Researcher: This site is a mostly helical surface that mixes hydrophobic side chains with acidic ones, so a binder has to cover the greasy parts without stranding the charges. The target is a bacterial chemotaxis phosphatase CheX-like domain-containing protein, and the binder is a nanobody, both numbered sequentially along the chain.

Target: MSDSQREFMQQVSKVIVETVCSTVNTLFSIPLKSEEVAGIDKICDSDFICLVRLHDGEETATVRYGFEYSLMRRLVTAVYSEEMANDKAVLQDAGSEVANIVTGKVKEFINAQGHNLTADIPATIEGPFNEEEHDQTIDLIFYNAEDHLVVDVELGFSGADKSAAR

Starting nanobody: QVQLQESGGGLVQAGGSLRLSCAASGRGVNAYAMAWFRQTPGKEREFVAAIALEYGFTLYADSVKGRLTISRGNAKNTVSLQMNVLKPDDTAVYYCAAKSSPFSGGLDYWGQGTQVTVSS

How does the starting design sit?

Modeller: The binder's Phe57, in CDR2, lies against the target's Leu27, Phe28, Tyr80, Ala94, Glu97, Val98 and Ile101. The binder's Ala33, Ala50, Leu59 and Lys99 also meet that tyrosine, while framework Arg45 and Lys65 form salt bridges with target Glu83 and Asp93, respectively. All structures and outcomes here are computed, with nothing measured in an experiment. Each round is compared with the best design so far, the reference.

Researcher: What does the first round, L59N+G105L, do?

Modeller: The calculation strongly disfavors it. Binder Leu59, in CDR2, rests on target Val76, Tyr80, Asp93 and Ala94, while Gly105, in CDR3, only grazes target Ser81 and Glu82. The variant has no reliable placement, so lost hydrophobic contact and added bulk both remain possible causes.

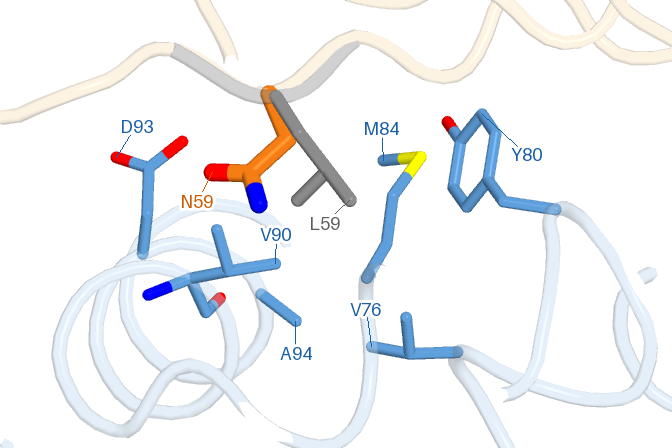
L59N, laid onto the earlier design's pose near target Val76, Tyr80, Asp93 and Ala94, with the old side chain gray, the new one orange and target residues blue. These views use one predicted model apiece and draw its polar contacts as dashes; the discussion ignores those that don't recur across predictions.

Researcher: And A50L, in CDR2?

Modeller: It is strongly disfavored. Binder Ala50 sits against target Tyr80 and Met84, and with leucine there the complex cannot be modelled with confidence. A space that suits a methyl group may be too tight for a branched side chain.

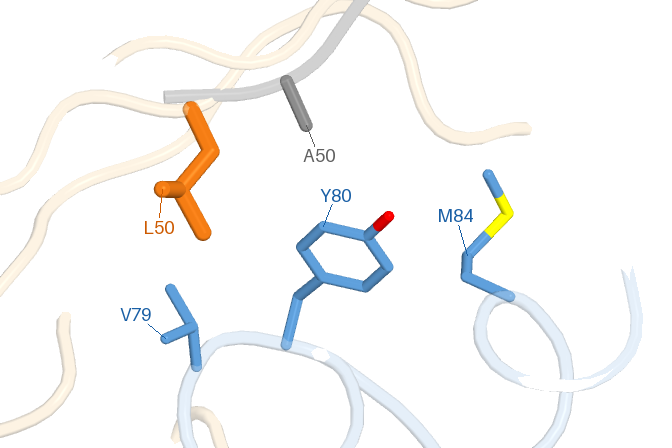
A50L with target Val79, Tyr80 and Met84.

Researcher: What about F103G+S104G, in CDR3?

Modeller: The calculation favors this pair, and it becomes the reference. Neither original side chain holds a steady contact with the target. Now binder Gly103 makes a backbone-to-backbone hydrogen bond with target Ala78, although Gly104 still has no stable partner. In CDR1, Tyr32 gains a hydrogen bond to the backbone of target Leu27. Glycine's flexibility may let the loop approach the helix, but the credit belongs to the pair.

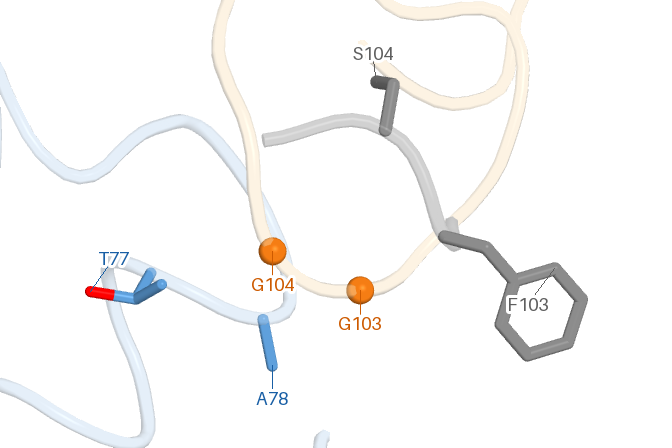
F103G+S104G with target Thr77 and Ala78.

Researcher: How does G105S fare on that loop?

Modeller: It is favored and carried forward. Binder Gly105 only brushes target Tyr80, Ser81 and Glu82, whereas serine lies against Glu82 and forms a backbone-to-backbone hydrogen bond with it. Binder Lys99 also gains a bond to the backbone of target Thr77. A small side chain may steady the loop while still letting it come close.

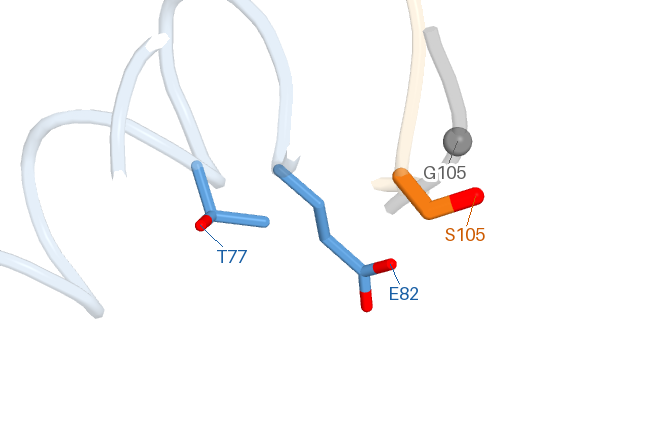
G105S with target Thr77 and Glu82.

Researcher: What does A50L do on this reference?

Modeller: Again the calculation strongly disfavors it. Binder Leu50 reaches target Val79 as well as Tyr80, and its neighbors rearrange: binder Tyr32 settles on target Leu27, and Phe37 and Phe47 on target Tyr80. Meanwhile binder Ala33 loses Tyr80, Phe37 loses target Met84, and the salt bridge from Arg45 to target Glu83 breaks. The extra bulk seems to shift the interface, at a cost the new contacts do not repay.

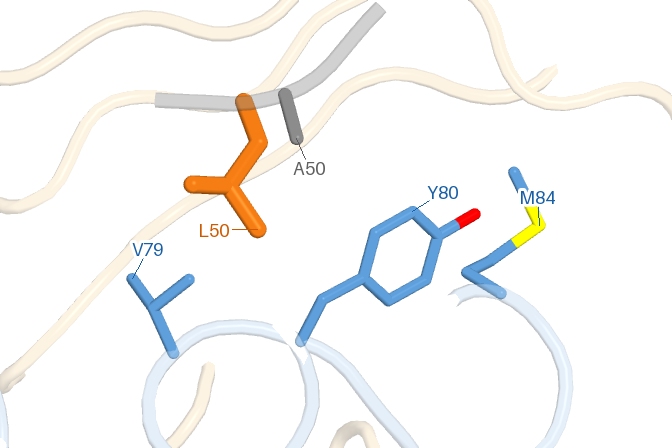
A50L beside target Val79, Tyr80 and Met84.

Researcher: Next is A50P+F57L.

Modeller: That combination is heavily disfavored, and yields no trustworthy complex. Both binder positions contact target Tyr80 in the reference. Proline removes a backbone NH and restricts the chain, and leucine offers less surface than phenylalanine to the patch around target Phe28 and Val98. Either could be responsible.

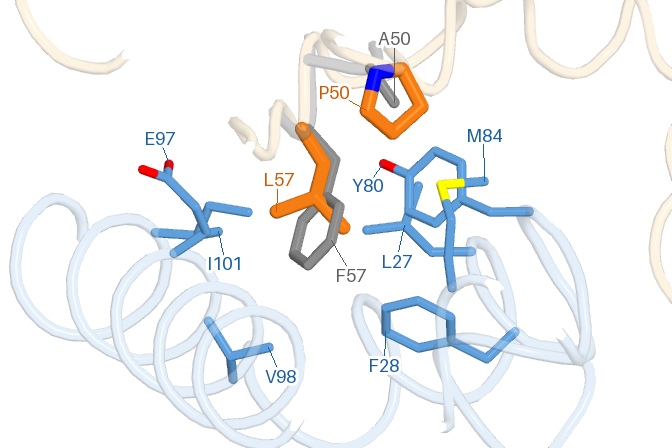
A50P+F57L with target Leu27, Phe28, Tyr80, Met84 and Val98.

Researcher: And F57M alone?

Modeller: The calculation disfavors it, though less severely. Binder Met57 keeps the backbone hydrogen bond to target Tyr80 and still touches Phe28, Ala94 and Glu97. It gives up phenylalanine's packing against target Leu27, Tyr80, Val98 and Ile101, and binder Leu59 loses target Val76. A slender, flexible chain apparently fills this broad patch less well than a ring.

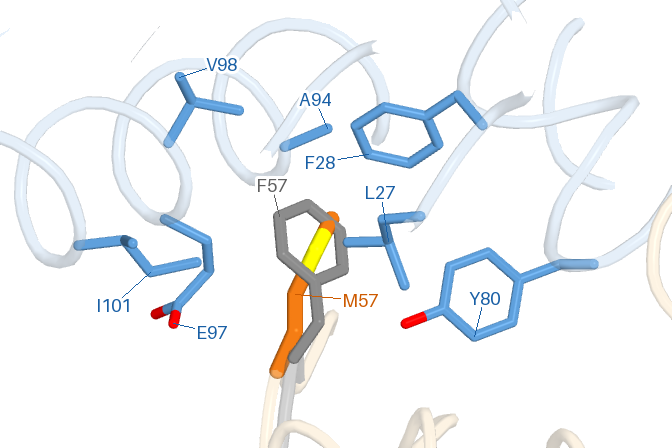
F57M among target Leu27, Phe28, Tyr80, Val98 and Ile101.

Researcher: What happens with L59N+G106P?

Modeller: It is strongly disfavored. Binder Gly106, in CDR3, only skims target Tyr80 and Ser81, and the variant's placement is too uncertain to show new contacts. Proline could distort the loop, and asparagine puts a polar amide where Leu59 covers target Val76, Tyr80 and Ala94. The shared L59N is suggestive, but neither round isolates it.

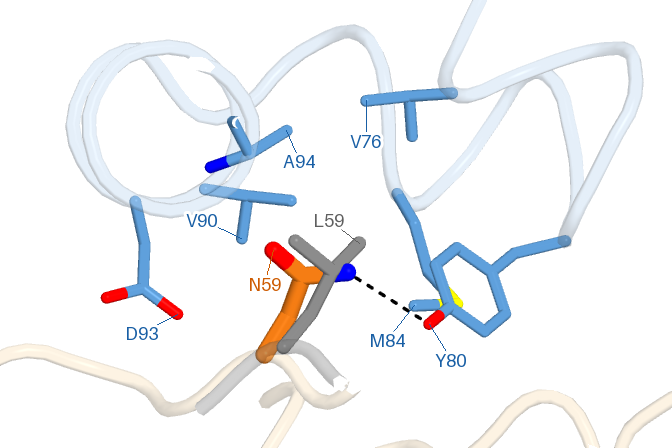
L59N with target Val76, Tyr80, Asp93 and Ala94.

Researcher: What about L107I, also in CDR3?

Modeller: The calculation strongly disfavors this too. Binder Leu107 leans on target Tyr80, and the isoleucine variant finds no dependable binding arrangement. The two residues are isomers, so shape is the likely issue: branching next to the backbone may alter the loop or the fit against the ring.

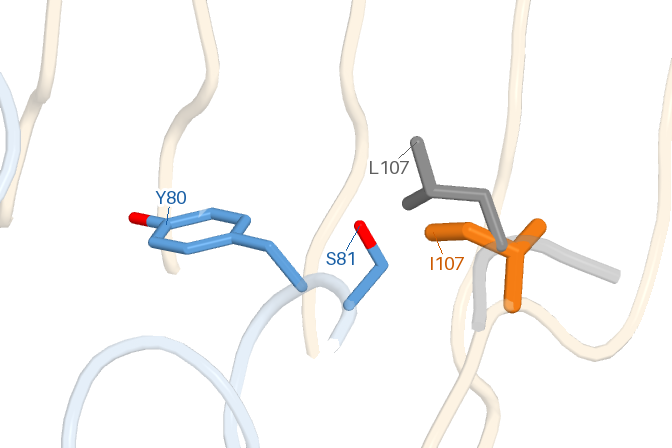
L107I with target Tyr80 and Ser81.

Researcher: And T58K+L107I?

Modeller: Strongly disfavored, with no convincing placement. Binder Thr58, in CDR2, lies at the fringe of target Tyr80, Asp93 and Glu97. Lysine could in principle pair with those acids, but L107I is very costly alone, so this says little about lysine.

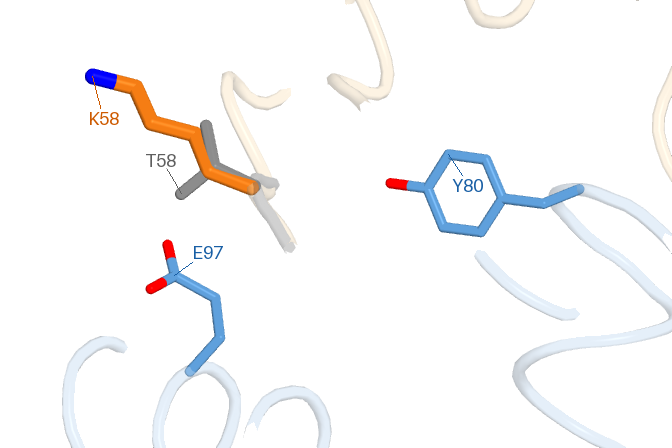
T58K with target Tyr80 and Glu97.

Researcher: How does T58H+K99Y come out?

Modeller: The calculation disfavors it by a wide margin. Binder Lys99, in CDR3, hydrogen-bonds to the backbone of target Thr77, Ala78 and Tyr80 and lies along Val79 and Tyr80. An ammonium group suits the exposed carbonyls at a helix end, and tyrosine is unlikely to reproduce that. With no reliable complex, however, a contribution from binder His58 cannot be excluded.

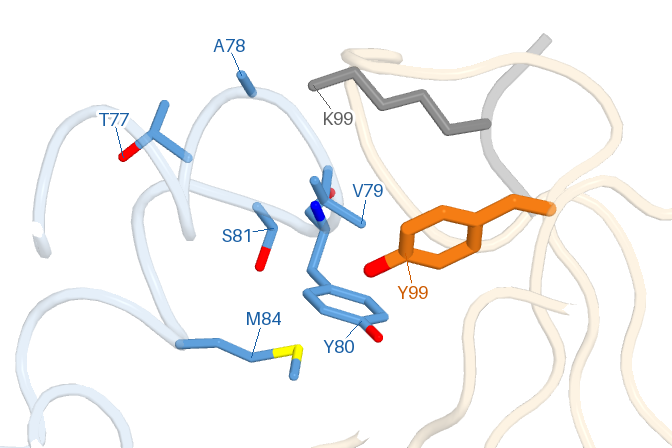
K99Y with target Thr77, Ala78, Val79 and Tyr80.

Researcher: What does T58N do by itself?

Modeller: It is favored and becomes the reference. Where binder Thr58 makes only glancing contact, Asn58 bonds through its backbone to target Glu97, and the backbone of binder Ile51 gains a hydrogen bond to target Tyr80. In exchange, binder Phe57 loses target Ile101 and Leu59 loses target Val76. Since the new bonds use the backbone, asparagine probably acts by adjusting how CDR2 sits.

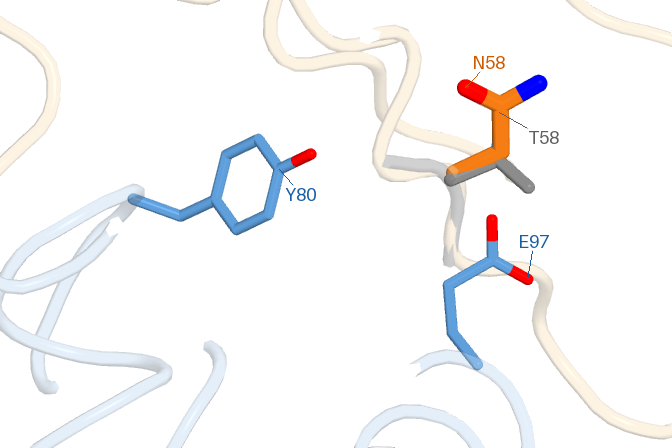
T58N with target Tyr80 and Glu97.

Researcher: And N58T+S105H?

Modeller: This pair is disfavored. Binder Thr58 keeps the backbone bond to target Glu97, so that bond does not require asparagine. The contacts with target Ile101 and Val76 return, and binder Ile51 loses its bond to target Tyr80. Binder His105 retains the backbone bond with target Glu82 but not serine's packing against it. The reversal alone might explain the decline, so histidine's share is unclear.

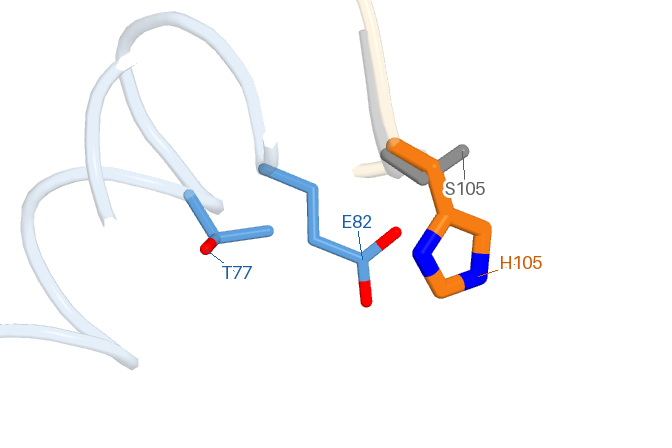
S105H with target Thr77 and Glu82.

Researcher: What about Y32R+L107I?

Modeller: The calculation strongly disfavors it. Binder Tyr32 bonds to the backbone of target Leu27 and rests on Val79, whereas arginine merely grazes target Thr26. Binder Ile107 contacts target Ser81 in place of Tyr80, and Ile51 loses its bond to that tyrosine, although Phe57 regains target Ile101. The shift fits the earlier reading of L107I, but arginine's own cost is unresolved.

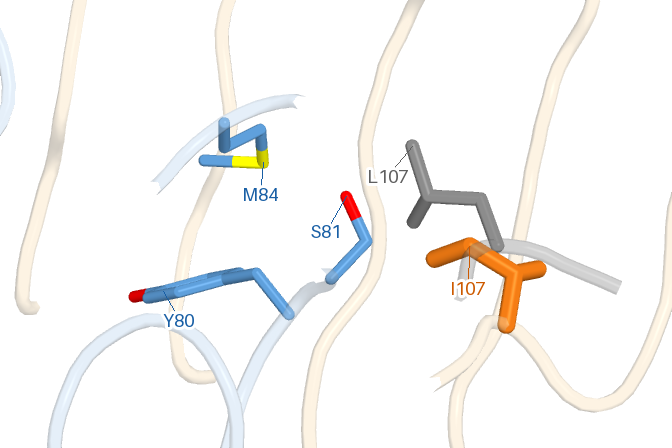
L107I near target Tyr80, Ser81 and Met84.

Researcher: How does L59D fare?

Modeller: It is strongly disfavored. Binder Leu59 covers target Tyr80, Asp93 and Ala94, and with aspartate the binder has no well-defined position. The substitution removes hydrophobic surface and would put a negative charge beside target Asp93. Along with the asparagine variants, this suggests the position needs a nonpolar side chain.

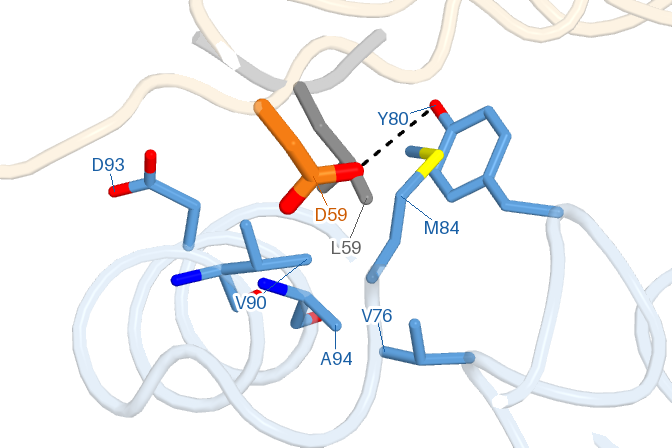
L59D with target Val76, Tyr80, Asp93 and Ala94.

Researcher: And M34F+G104N?

Modeller: The calculation disfavors the pair. Binder position 34, in CDR1, hardly reaches target Tyr80 before or after, and the same holds for binder position 104 and target Thr77. Binder Phe57 loses its packing against Tyr80, but the local contacts do not explain why.

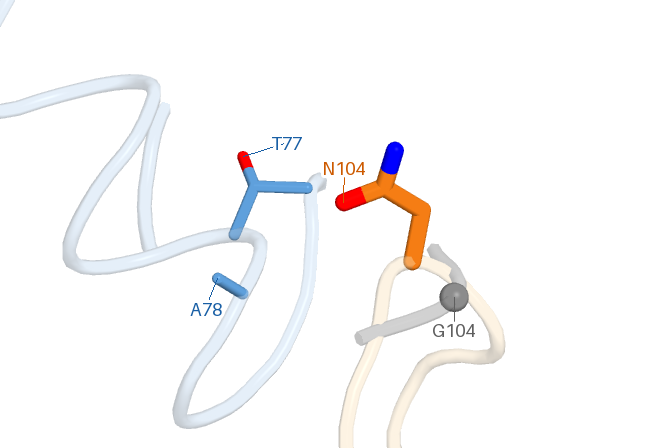
G104N with target Thr77 and Ala78.

Researcher: Which design is best overall?

Modeller: The one carrying T58N+F103G+S104G+G105S. The calculation strongly favors it over the start, though its predicted interface is only moderately confident.

Final nanobody: QVQLQESGGGLVQAGGSLRLSCAASGRGVNAYAMAWFRQTPGKEREFVAAIALEYGFNLYADSVKGRLTISRGNAKNTVSLQMNVLKPDDTAVYYCAAKSSPGGSGLDYWGQGTQVTVSS

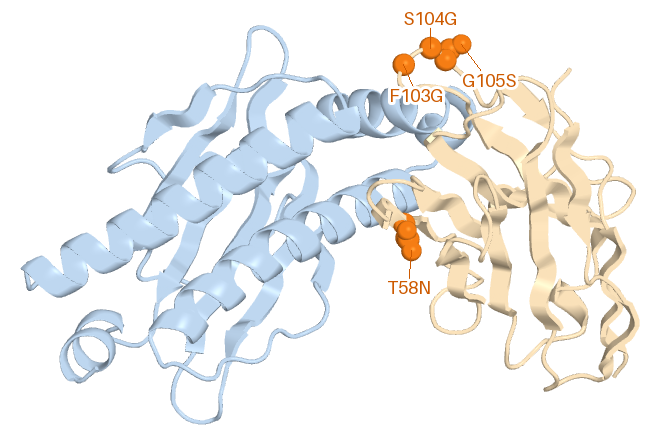
The whole final complex, with the target pale blue, the binder pale orange and side chains that differ from the start as orange spheres.

Researcher: So what does this target want from a binder?

Modeller: The predictions favor a close fit around target Tyr80. On the binder, that means a small alanine at 50, a broad aromatic ring at 57 that also covers target Leu27, Phe28 and Val98, and leucines at 59 and 107. They favor asparagine over threonine at 58, and a compact CDR3 stretch of Gly103, Gly104 and Ser105 whose backbone can meet target Ala78 and Glu82.

The best design also keeps binder Tyr32 and Lys99 bonded to the target's backbone, Phe37 and Phe47 on target Met84, and Arg45 and Lys65 paired with target Glu83 and Asp93, although no single substitution tests these roles. The predictions argue against bulk at binder position 50, a slimmer side chain at 57, an acid or probably any small polar residue at 59, and branching next to the backbone at 107.